Scientist: How does a small helical binder grip a surface that mixes exposed carboxylates, aromatic rings and open backbone groups? That is the problem on this DUF1893 domain-containing protein from the TACK group.

The target: MQDLRLAKLRLKERDLTLVIVKEGKVIFETKPQGISDFLQAIEKFGKRLVASSVADKIVGAAAAMLCAYSEVASVFAVTISEKGIKVLESNDIFYQFEFCVPKILNYDRTDICPFEKLAAGSRDPKEAYVKLKSFAESSIQ

The starting binder: NVSEDDLTPEDRELVRQYRARFRRRRAAGDDAGADRVIRKMRQAAAQSSRSRPLLSRFINRMLRENQ

Colleague: It needs complementary charges, packing and hydrogen bonds. Binder helix 1 runs past the target's E89, D92, F94 and Y95, with helix 2 also reaching D92. Every structure and binding change here is a computational prediction, not an observation.

Scientist: The opening round mutates the binder with L14D/R36K/K40H. What happens?

Colleague: It scores below the start, with no reliable pose. L14 in helix 1 packed against target F94, while R36 and K40 in helix 2 met target D92, R36 through a salt bridge. A carboxylate beside an aromatic ring is plausibly costly, but the three effects can't be separated.

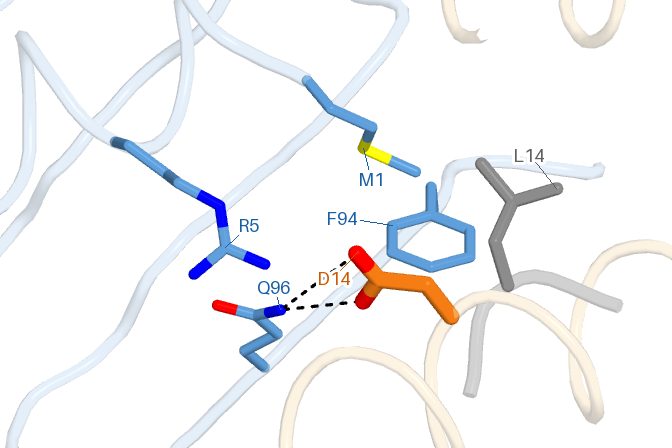
L14D near target M1, R5, F94 and Q96, with the old side chain gray, the new one orange and target residues blue. The close-ups each come from a single predicted structure, whose polar contacts are dashed; the description keeps to bonds found in a majority of the models.

Scientist: What about R21V?

Colleague: It is predicted to impair binding. From helix 1, R21 lies against target E89 and D92 and hydrogen-bonds to the I93 backbone. Valine is short and has no side-chain donor, which may be why its placement is uncertain.

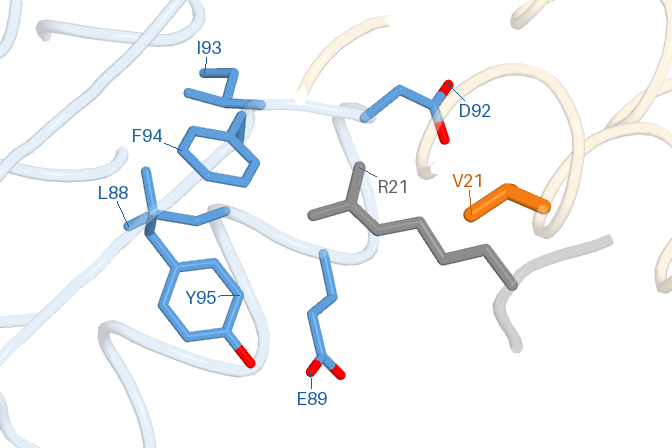
R21V with target E89, D92 and I93.

Scientist: And E10D/R36H/A44V?

Colleague: That scores above the start and becomes the current lead. In helix 1, the shorter D10 keeps the salt bridge to target R5, adding packing on M1 and a hydrogen bond to Q96. H36 replaces a salt bridge to target D92 with a hydrogen bond and packing. Binder Y18 now packs against that aspartate and R21 pairs with its charge. Position 44, in helix 2, has no lasting contact before or after. No single mutation can take the credit.

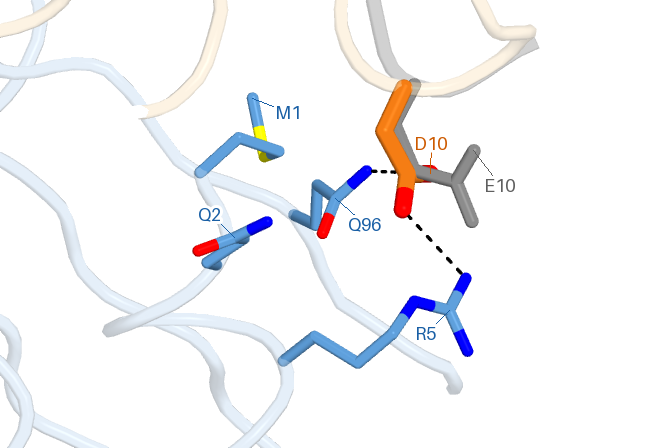
E10D with target M1, R5 and Q96.

Scientist: Building on that, how does R24I fare?

Colleague: It is expected to hurt. R24 in helix 1 forms a salt bridge with target E89. Isoleucine cannot, and the model no longer settles on a pose.

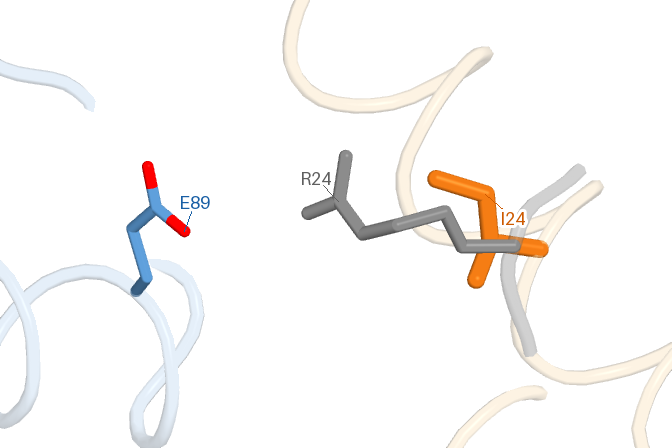
R24I beside target E89.

Scientist: And its neighbor, with R25A?

Colleague: That scores far below the current lead. R25 hydrogen-bonds to the target's E89 backbone and pairs with D92. Alanine can do neither, which probably explains why no convincing complex emerges.

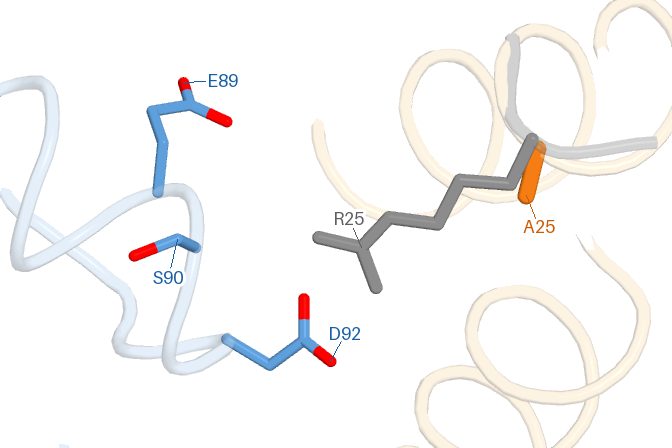
R25A laid onto the earlier pose, with target E89, S90 and D92.

Scientist: What does V37K do?

Colleague: It is predicted to be highly damaging, leaving the pose unresolved. V37 in helix 2 only grazes target D92, so the contacts don't explain this. A long, charged side chain might disturb the binder's own packing.

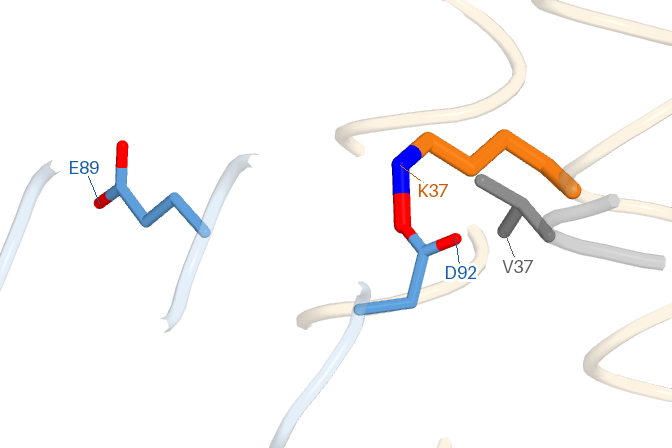
V37K near target E89 and D92.

Scientist: How about Q17K?

Colleague: Expect it to hurt badly. Q17 in helix 1 rests against target F94 and Y95 and hydrogen-bonds to the Y95 backbone. Lysine has no dependable placement, perhaps because this spot suits a neutral amide.

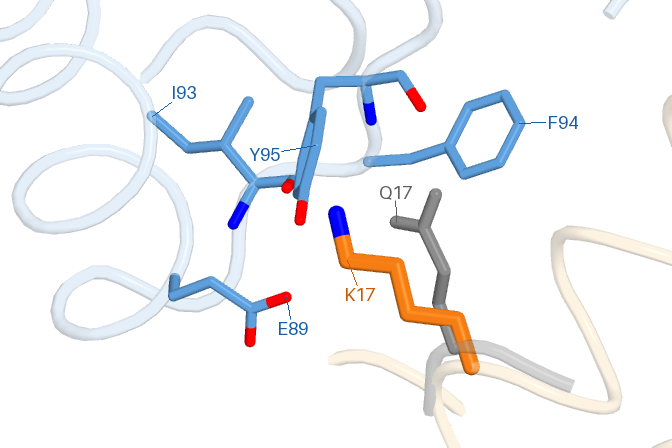
Q17K laid onto the earlier pose, with target F94 and Y95.

Scientist: And E13K?

Colleague: This scores far below the current lead, without a trustworthy pose. E13 in helix 1 packs against target F94. Lysine could pack too, so the reversed charge may be responsible, though no lost salt bridge accounts for it.

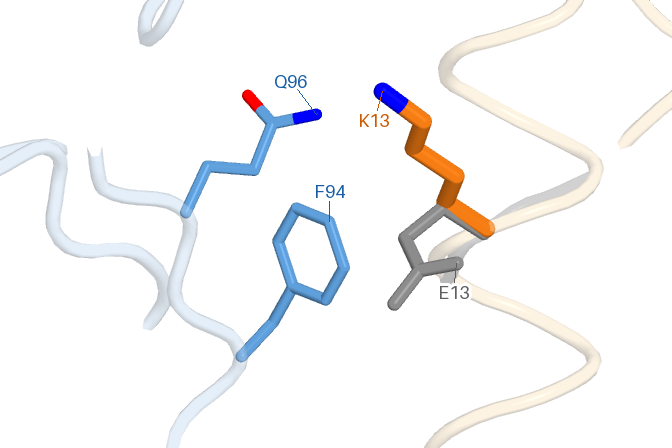
E13K with target F94 and Q96.

Scientist: What comes of R21M/R25A/H36F?

Colleague: Together they are predicted to impair binding severely. R21 and R25 both formed salt bridges with target D92, and H36 hydrogen-bonded to it. Nonpolar replacements offer none of that, and the docking becomes uncertain. R25A alone was already very costly, so this says little about the other two.

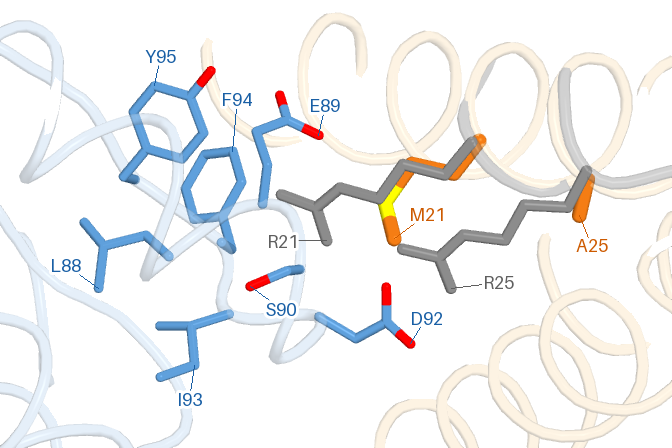
R21M and R25A laid onto the earlier pose, with target E89, D92 and I93.

Scientist: What about L14P?

Colleague: It is expected to hurt, and yields no clear pose. Proline removes the leucine that packs against target F94 and, lacking a backbone NH, may also distort helix 1.

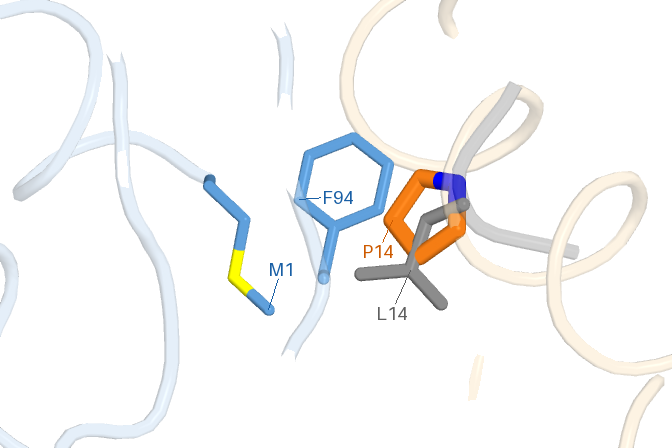
L14P near target M1 and F94.

Scientist: And Q17L/G33R/R52K?

Colleague: The trio scores far below the current lead, with no credible arrangement. Leucine cannot make Q17's hydrogen bond to the target Y95 backbone. Arginine adds bulk in helix 2 where G33 just brushed target D92, and lysine replaces R52 in helix 3, which packed against target M1. Any of them could contribute.

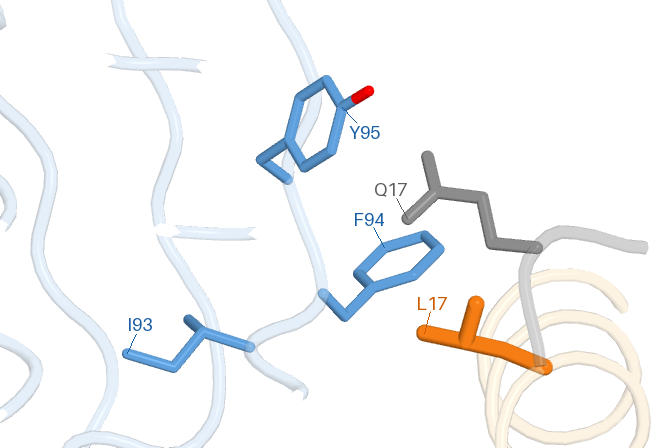
Q17L with target I93, F94 and Y95.

Scientist: How does D10N do?

Colleague: It is predicted to be damaging, and the pose becomes doubtful. Asparagine is about the same size as aspartate and can still hydrogen-bond, but cannot form the salt bridge with target R5. That suggests the charge matters.

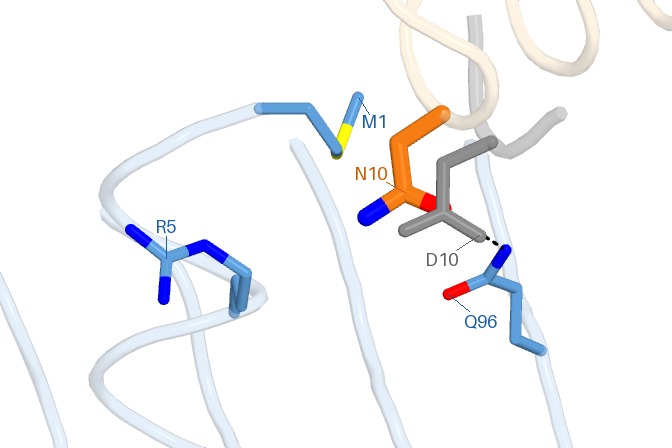
D10N with target M1, R5 and Q96.

Scientist: And E13Q?

Colleague: That is predicted to be advantageous, and it becomes the current lead. Q13 keeps the packing against target F94 and gains a hydrogen bond to Q96. An amide can donate as well as accept, and given the lysine result, this position seems to prefer a neutral polar group to either charge.

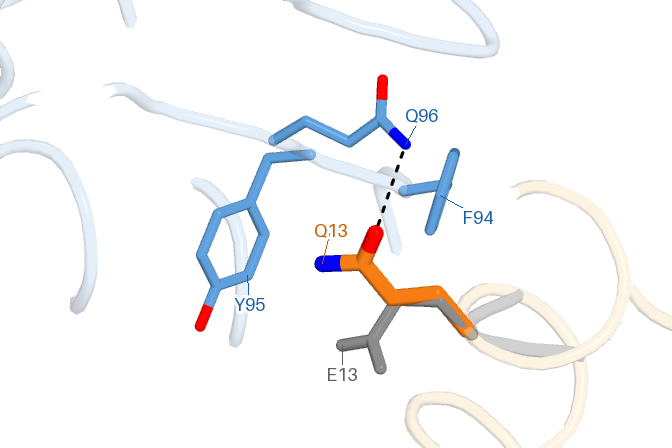
E13Q with target F94, Y95 and Q96.

Scientist: From there, what about Q13H/R25Y/R52N?

Colleague: The combination is expected to hurt greatly, and its pose is unreliable. It replaces the glutamine bonded to target Q96, the arginine paired with target D92, and R52, which now only skims target Q2. Losing R25 is a likely contributor, judging by R25A.

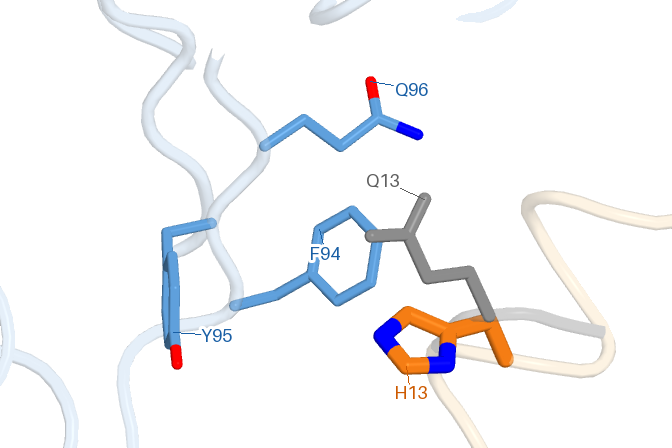
Q13H with target F94, Y95 and Q96.

Scientist: What does S49P do?

Colleague: It is predicted to improve binding greatly, making it the current lead. S49 in helix 3 had no persistent contact, whereas P49 packs against target Q2. Elsewhere, binder Y18 gains a hydrogen bond to the target F94 backbone, and binder Q43 packs against target A51. R21 trades its salt bridge with target D92 for a bond to that residue's backbone. Proline often suits the start of a helix, so it may stiffen this junction and reseat the binder.

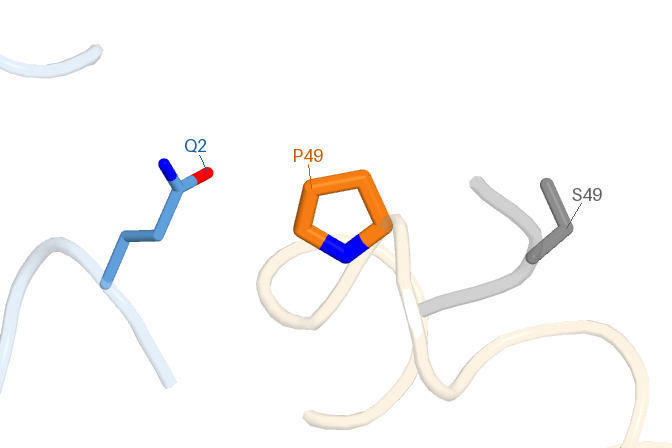
S49P near target Q2, with the old binder laid onto the new pose.

Scientist: And R25S/S48I/P49L?

Colleague: That scores far below the current lead and can't be placed with confidence. It removes R25's salt bridge to target D92 and the proline against target Q2, and alters loop residue S48, which hydrogen-bonded to the target M1 backbone. Disturbing both patches may be too much, but their shares are unknown.

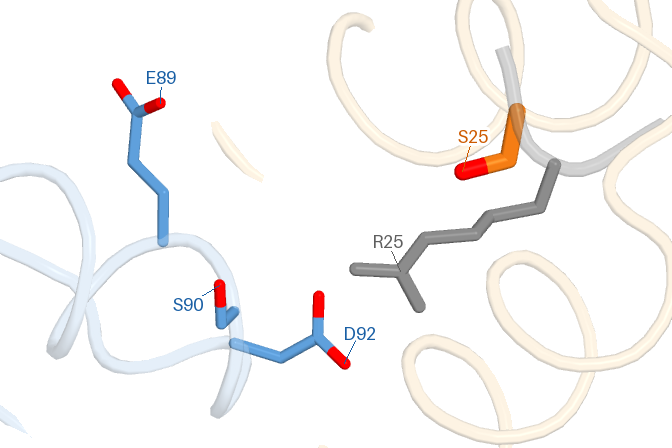
R25S with target E89, S90 and D92.

Scientist: What about R26K?

Colleague: It is predicted to be tolerated, scoring about level, so the current lead stays. Neither side chain at this helix 1 position keeps contact with the target, and the charge is conserved.

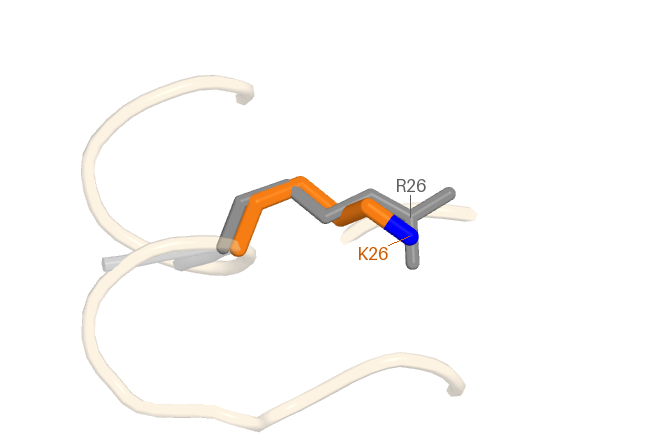
R26K, with no target residue close enough to be drawn.

Scientist: Which design comes out best overall?

Colleague: The one carrying E10D/E13Q/R36H/A44V/S49P, which scores far above the start and has a confidently predicted interface.

Its sequence: NVSEDDLTPDDRQLVRQYRARFRRRRAAGDDAGADHVIRKMRQVAAQSPRSRPLLSRFINRMLRENQ

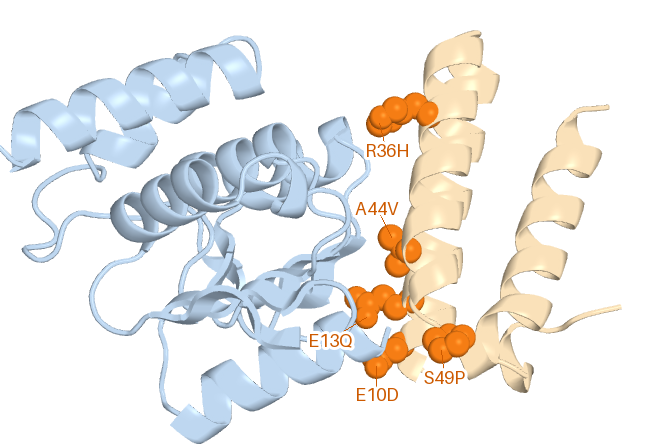
The final complex, target pale blue and binder pale orange, with side chains that differ from the start as orange spheres.

Scientist: So what does this target want from a binder?

Colleague: The predictions favor a helix with distinct chemistry along its length. First comes a carboxylate at binder position 10 for target R5. Around target F94, Y95 and Q96, they favor neutral glutamines at 13 and 17, leucine at 14 for packing, and Y18 bonding to the backbone. Then arginines at 21, 24 and 25 meet the target's acidic E89 and D92, supported by binder H36 and K40.

At the other patch, the model favors P49 against target Q2. Binder Q47 and S48 bond to the backbone at the target's N-terminus, and binder Q43 and V44 pack against target A73, though none of those four was tested alone.

The predictions argue against swapping those three arginines for uncharged residues, neutralizing position 10, putting lysine at 13, 17 or 37, and placing proline at 14, within the main binding helix.